Scientist: The site's most distinctive residue is the N-terminal methionine of the target, the Comamonadaceae antitoxin YdaS, lying beside a helical surface.

Target: MTITAQVQADIALIKRLGGPSKLAAKLGYSRPQRVHNWLKRGIPPSVKLAHPHIFLWHVATQSAVEGVHA

Starting antibody Fv: VH: QVQLVQSGAEVKKPGSSVKVSCKASGGSIRNSAISWVRQAPGQGLEWMGWIILLMVAINYAQKFQGRVIITADESSNTAYMELNSLKSEDTAVYYCAKSRLRFDRKKKTLEPPVFRIWGQGTMVTVSS VL: DIVLTQTPLSLPVSLGDQASISCRSSQSVLDSNGNNGLHWYLQKPGQSPKLLIYKASNRASGVPDRFSGSGSGTDFTLKISRVEAEDLGVYFCSQGATWLTITFGAGTKLELK

A model of the two together, with the target as the first chain:
């Protein structure tokens, strides 16, 4: 994974989550402008880490995340 | 057993770049965080950054922002760290380390990192 | 960044001694799950660091019970009840209360008198 691949994946994710307005509402932002800016630069890692139920949710529901080992 | 095997030692001139590889076996890097940590001779440990493929996220320590590039190739199960504009003070052993990704659905929290498995280290010597 | 201050930096011992190493953080290391994000690693001479204690007090797999960790908030202690030759090396505390910043103490060298 590279930075360019990360930005493209983030753009696709924003669209899949219902676009900038819906994602902004999930994040508690009053306006979608910050999320619109992410369509150009990708989602900041700090935002992803603050909302793991959003940015890991599809992975946690589709397959086990590594965490339970003997 | 999960293991991390790093590329061999390197000797570099100031101003050049180095790219160290970290190949995982016995488990996928997709389900893990891979961090890079360095240790100058006789010195302590210094975190450089990490990559989390499942979260599509890369993060750098502020000291290395702009000089370090962390990437991964899931198909080869390998993470990479590239350090640019090398100086003599970049002479160090560079380690990769693996952390589990554990998400608590009730608390909606991601368990913070613990470096459970370490690579063998890669000595990078920068000399003029 | 959170600064971790280890004391002492050098700890000379005889085999069989008790040893105690302190790690003080400049801020609380409580993570989002309510655990102390403070961990201990041992680096034996010529080796990679290895996880010893995680979340202040939990021994990693294969770590003998002569190692114990304690503390909360900002003050943490690693104790070795009876030092053995294989325990010699440099002990690092580390904080990772979040994924955003990860820091290490300067290390404590456990060495023979």
């Amino acid at each position: 994974m590279t930075i360019t691949a990360q930005v493209q994946a983030d753009i696709a994710l924003i669209k899949r989550l219902g676009g900038p307005s819906k994602l902004a509402a999930k994040l508690g932002y009053s306006r979608p402008q910050r999320v619109h800016n992410w369509l150009k630069r990708g989602i900041p890692p700090s935002v992803k880490l603050a909302h793991p139920h959003i940015f890991l949710w599809h992975v946690a529901t589709q397959s086990a995340v590594e965490g339970v080992h003997a | 057993q999960v293991q991390l095997v790093q590329s061999g030692a390197e000797v570099k001139k100031p101003g050049s770049s180095v790219k160290v590889s970290c190949k995982a076996s016995g488990g996928s890097i997709r389900n893990s965080a891979i961090s890079w940590v360095r240790q100058a001779p006789g010195q302590g440990l210094e975190w450089m950054g990490w990559i989390i493929l499942l979260m599509v996220a890369i993060n750098y320590a502020q000291k290395f922002q702009g000089r370090v590039i962390i990437t991964a190739d899931e198909s080869s199960n390998t993470a990479y760290m590239e350090l640019n504009s090398l100086k003599s003070e970049d002479t160090a052993v560079y380690y990769c380390a693996k952390s589990r990704l554990r998400f608590d659905r009730k608390k909606k929290t991601l368990e913070p990192p613990v470096f459970r498995i370490w690579g063998q280290g890669t000595m990078v010597t920068v000399s003029s | 960044d959170i600064v971790l201050t280890q004391t002492p930096l050098s700890l000379p011992v005889s085999l069989g001694d008790q040893a105690s190493i302190s790690c003080r953080s400049s801020q609380s290391v409580l993570d989002s799950n309510g655990n102390n994000g403070l961990h201990w690693y041992l680096q034996k001479p010529g080796q990679s660091p290895k996880l010893l204690i995680y979340k202040a007090s939990n021994r990693a797999s294969g770590v003998p019970d002569r190692f114990s960790g304690s503390g909360s908030g900002t003050d943490f202690t690693l104790k070795i009840s009876r030092v053995e030759a294989e325990d010699l090396g440099v002990y690092f505390c580390s904080q990772g209360a979040t994924w955003l910043t990860i820091t290490f103490g300067a290390g404590t060298k456990l060495e023979l008198k």

Colleague: Nothing here is made or tested; structures and binding effects are predictions. Numbering is sequential along each chain. Binder residues are marked heavy or light, and all others are the target's.

Scientist: Are heavy V56R and L101V expected to gain, keep or lose binding?

Colleague: Likely to gain it, making this the best design so far. In CDR-H2, heavy Arg56 keeps valine's Met1 contact and backbone hydrogen bond to Lys48, but trades Gln6 for Ala9, perhaps through its longer reach. Heavy 101, in CDR-H3, stays peripheral.

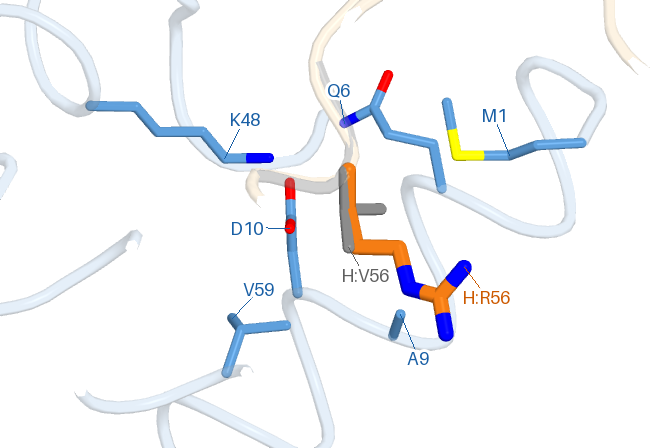
Heavy V56R near Met1, Ala9 and Lys48, with old side chains gray, new ones orange and target residues blue. Only one of the repeated predictions is pictured each time, with dashes for its possible hydrogen bonds; some don't hold up in repeat predictions, and the text doesn't count them.

Scientist: Would adding heavy M55W and I58M, both in CDR-H2, hurt its grip?

Colleague: Yes, predicted binding weakens. Heavy Met58 adds Gln6 to its Met1 and Ile3 contacts, but heavy Trp55 loses packing against Lys48 and Pro52. A rigid ring may fit worse than flexible methionine.

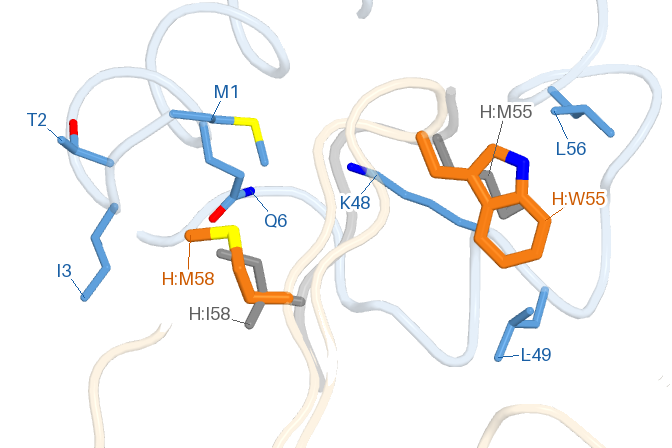
Heavy M55W and I58M near Gln6, Lys48 and Leu49.

Scientist: Should I expect heavy L54Y and F103W to change binding?

Colleague: For the worse, in the prediction. Heavy Tyr54 in CDR-H2 keeps Leu56 and adds Ala60; heavy Trp103 in CDR-H3 keeps Pro52, His53 and Leu56. The pose shifts, possibly to accommodate the bulk.

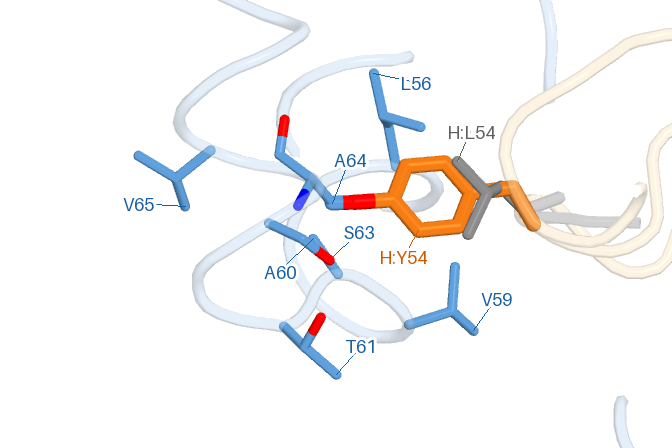
Heavy L54Y near Leu56 and Ala60.

Scientist: Is binding better after heavy F103G and T109S?

Colleague: Predicted binding is about unchanged, so neither is kept. Heavy Gly103 gives up the ring's packing, while heavy Ser109, also in CDR-H3, still only grazes Pro52. The ring seems dispensable here.

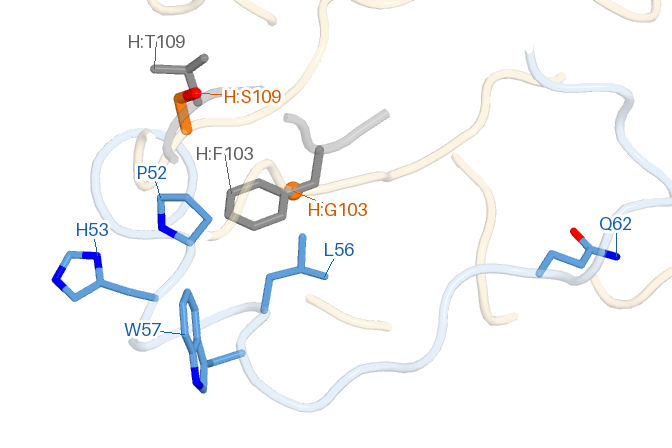
Heavy F103G and T109S near Pro52, His53 and Leu56.

Scientist: How would you classify the effect of heavy I51K and L110F?

Colleague: Greatly decreased predicted binding. Heavy Ile51 in CDR-H2 normally meets Met1, and heavy Leu110 in CDR-H3 meets Pro52. Charge or bulk could disrupt these hydrophobic contacts, but no reliable pose emerges to show which.

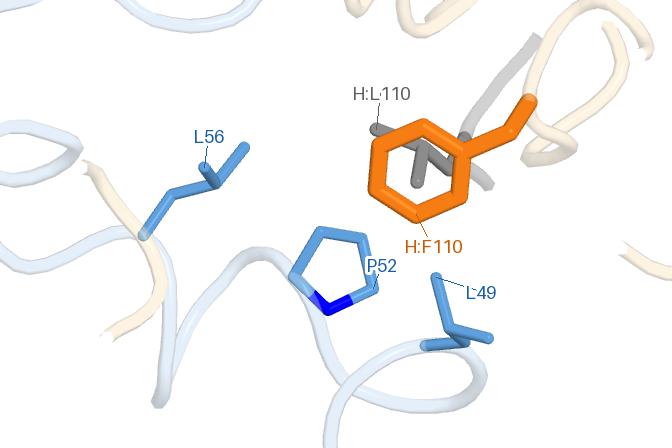
Heavy L110F near Leu49, Pro52 and Leu56.

Scientist: Rate heavy L54M and K98H for affinity.

Colleague: Null, most likely, so neither stays. In a shifted pose, heavy Met54 retains Leu56 and adds a backbone hydrogen bond with Trp57. Heavy 98, in CDR-H3, makes no consistent contact either way.

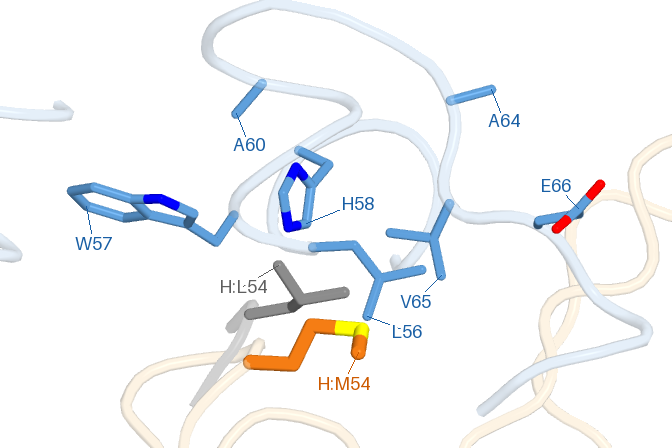
Heavy L54M near Leu56 and Trp57.

Scientist: Do heavy V101G and R105F keep, gain or lose binding?

Colleague: Likely to lose it. Heavy Phe105 rests on Trp57 as arginine does, but heavy Gly101 loses its faint contacts, and heavy Leu110 leaves Pro52. Glycine may loosen CDR-H3.

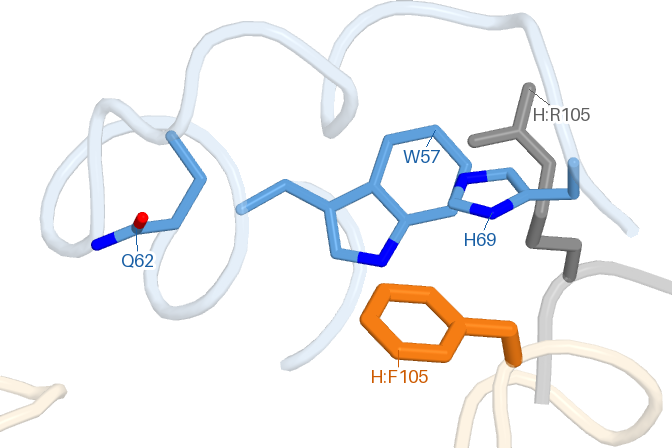
Heavy R105F near Trp57.

Scientist: Would heavy I58M with T109L hurt the grip?

Colleague: No, it is predicted to improve, and both join the best design so far. Heavy Met58 again adds Gln6. Heavy Leu109 packs against Ala50 and Pro52, a nonpolar patch threonine hardly reaches. Neither mutation is isolated, but heavy M55W now looks the likelier cause of the earlier loss.

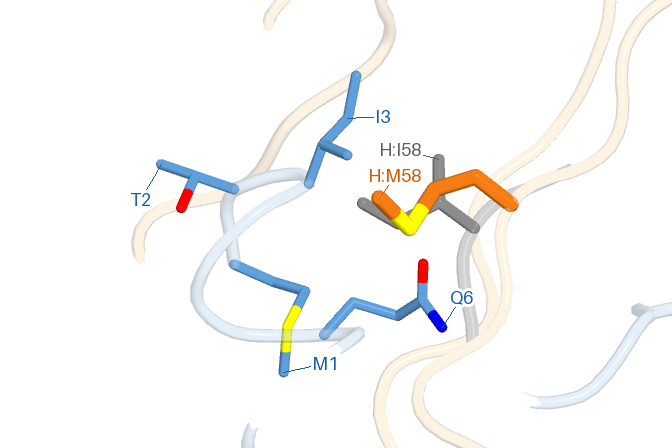
Heavy I58M near Met1, Ile3 and Gln6.

Scientist: Should I expect heavy L109Q and light L100D to leave binding intact?

Colleague: Expect a change for the worse. Heavy Gln109 loses Ala50 and only brushes Pro52. In CDR-L3, light Asp100 gives up leucine's packing on Ser46 and Leu49. Polar groups probably suit this largely nonpolar surface poorly.

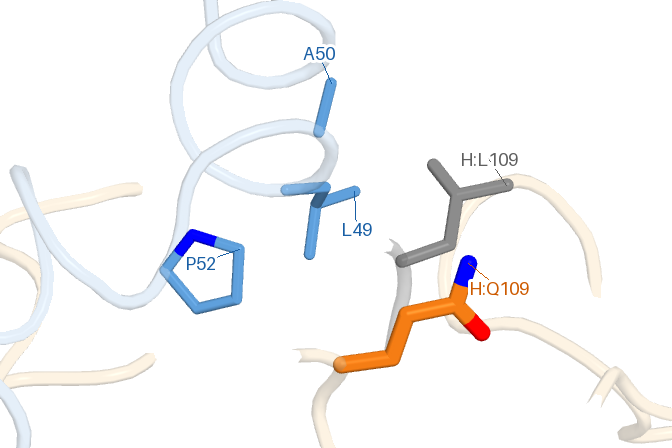
Heavy L109Q near Ala50 and Pro52.

Scientist: Is binding better after heavy L53R and L109F?

Colleague: No, it is predicted to be far worse. In CDR-H2, heavy Arg53 loses leucine's Met1 contact, and heavy Ile51 and Arg56 lose theirs too. Heavy Phe109 merely skims Pro52, suggesting that hydrophobicity needs the right shape.

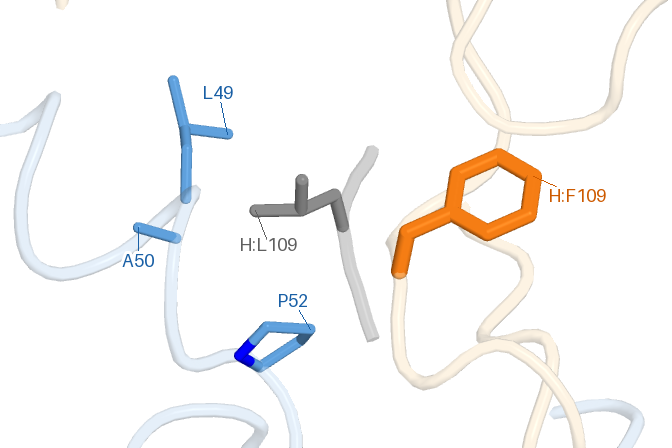
Heavy L109F near Ala50 and Pro52.

Scientist: Classify heavy R56L with A57Q.

Colleague: Sharply decreased predicted binding. Heavy Leu56 gains Trp57 and a backbone hydrogen bond to Gln6; neighboring heavy Gln57 packs on Pro45 and hydrogen-bonds to Lys48. But heavy 51, 53 and 56 all release Met1, which apparently outweighs those gains.

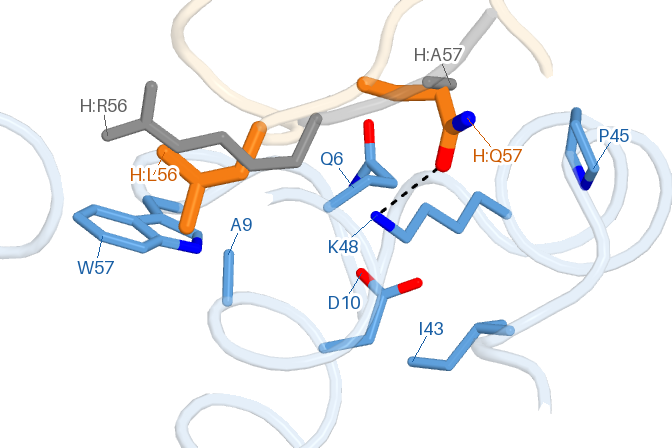
Heavy R56L and A57Q near Gln6, Pro45 and Lys48.

Scientist: How do heavy I51W and L53T rate for affinity?

Colleague: Strongly negative, most likely. Both positions lose Met1, and as the pose moves, so do heavy Arg56 and Met58. One bulkier and one smaller, more polar side chain probably spoil the fit around that methionine.

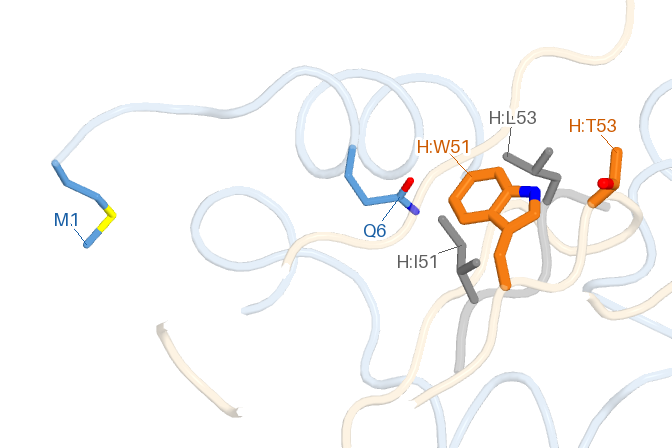
Heavy I51W and L53T near Met1 and Gln6.

Scientist: Is binding kept, gained or lost with heavy R30W and I51T?

Colleague: Likely lost, by a wide margin. Heavy 30, in CDR-H1, has no stable contact before or after. Heavy Thr51 loses Met1, perhaps being too small and polar, and heavy Leu109 loses Ala50.

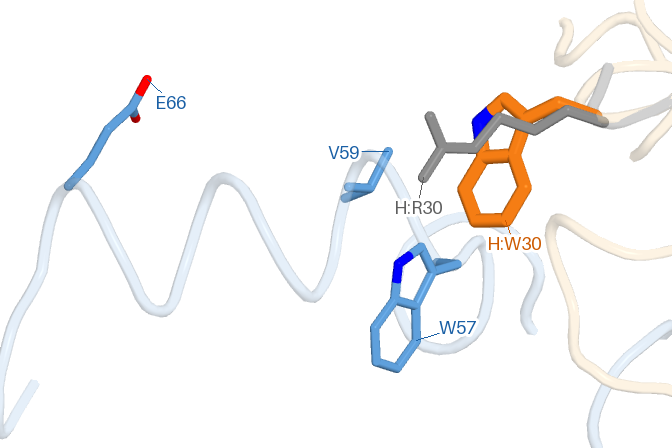
Heavy R30W near Trp57, Val59 and Glu66.

Scientist: Would heavy R30S and L110I hurt the grip?

Colleague: Yes, modelled binding weakens. Heavy Ser30 stays clear of the target, while heavy Ile110 loses Pro52 and Leu56. The pose shifts, and heavy 51, 53 and 56 leave Met1. Branching nearer the backbone may fit poorly.

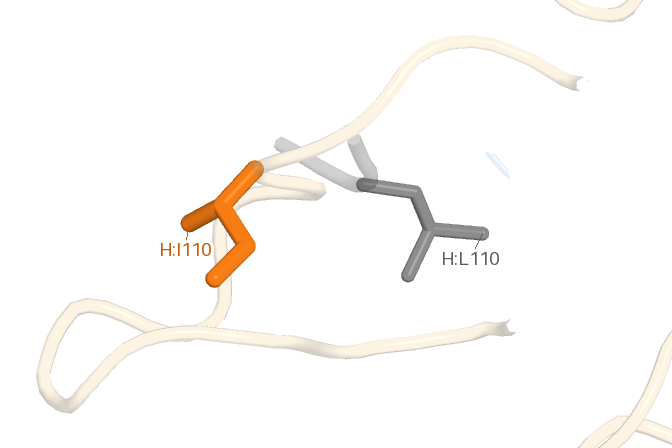
Heavy L110I, with the old binder laid onto the new pose and no target residue close enough to draw.

Scientist: Should I expect heavy L54I and F103L to change binding?

Colleague: Yes, much for the worse, in the prediction. Both positions leave Leu56, heavy Leu103 also loses His53, and heavy Leu109 loses Ala50. New backbone hydrogen bonds with Trp57 and Gly67 do not seem to compensate. Since glycine is tolerated at heavy 103, ring loss alone is an unlikely explanation.

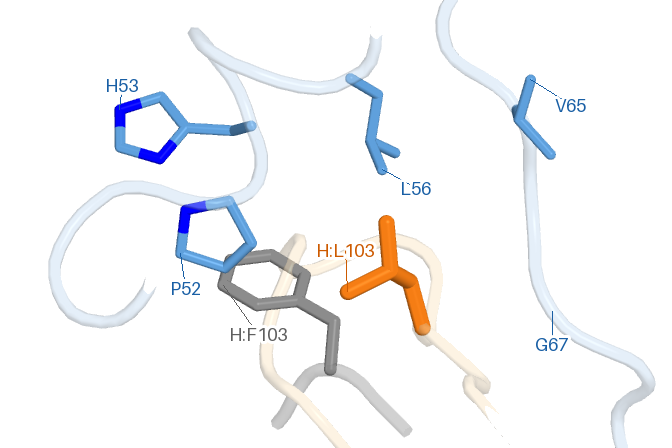
Heavy F103L near Pro52, His53 and Gly67.

Scientist: Is binding better after heavy L54I and N59K?

Colleague: No, predicted binding is worse. Heavy Ile54 keeps Leu56 and adds Val59, and heavy Lys59 in CDR-H2 meets Pro45 as asparagine does. These contacts explain little, though heavy Leu109 again loses Ala50.

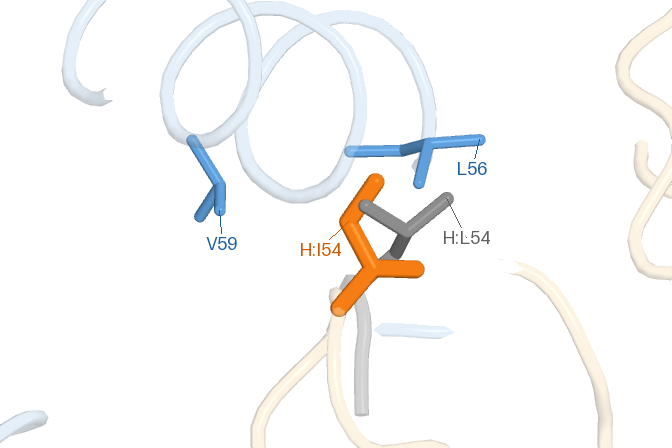
Heavy L54I near Leu56 and Val59.

Scientist: Which design is best overall?

Colleague: The one from step eight, carrying heavy V56R, I58M, L101V and T109L. It is predicted to bind better than the start, with moderate confidence in its interface.

Its sequence: VH: QVQLVQSGAEVKKPGSSVKVSCKASGGSIRNSAISWVRQAPGQGLEWMGWIILLMRAMNYAQKFQGRVIITADESSNTAYMELNSLKSEDTAVYYCAKSRVRFDRKKKLLEPPVFRIWGQGTMVTVSS VL: DIVLTQTPLSLPVSLGDQASISCRSSQSVLDSNGNNGLHWYLQKPGQSPKLLIYKASNRASGVPDRFSGSGSGTDFTLKISRVEAEDLGVYFCSQGATWLTITFGAGTKLELK

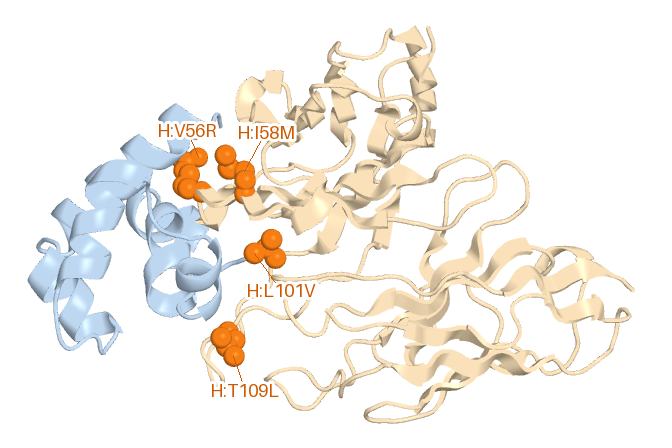
The final complex, target pale blue and binder pale orange, with side chains changed from the start as orange spheres.

Scientist: What does this target want from a binder?

Colleague: The predictions favor surrounding Met1 with heavy Ile51, Leu53, Met58 and the long side chain of heavy Arg56. On the helical face, they favor flexible heavy Met55 by Lys48, Leu49 and Pro52, leucine or methionine at heavy 54 against Leu56, and heavy Leu109 and Leu110 around Pro52. Heavy Trp50, light Trp99 and light Leu100 cover Leu49.

Because mutations come in pairs, individual blame is uncertain. Still, the predictions disfavor larger aromatics at these aliphatic positions, polar replacements for the packing leucines and heavy Ile51, isoleucine at heavy 54 or 110, and new hydrogen bonds gained at the expense of Met1 packing.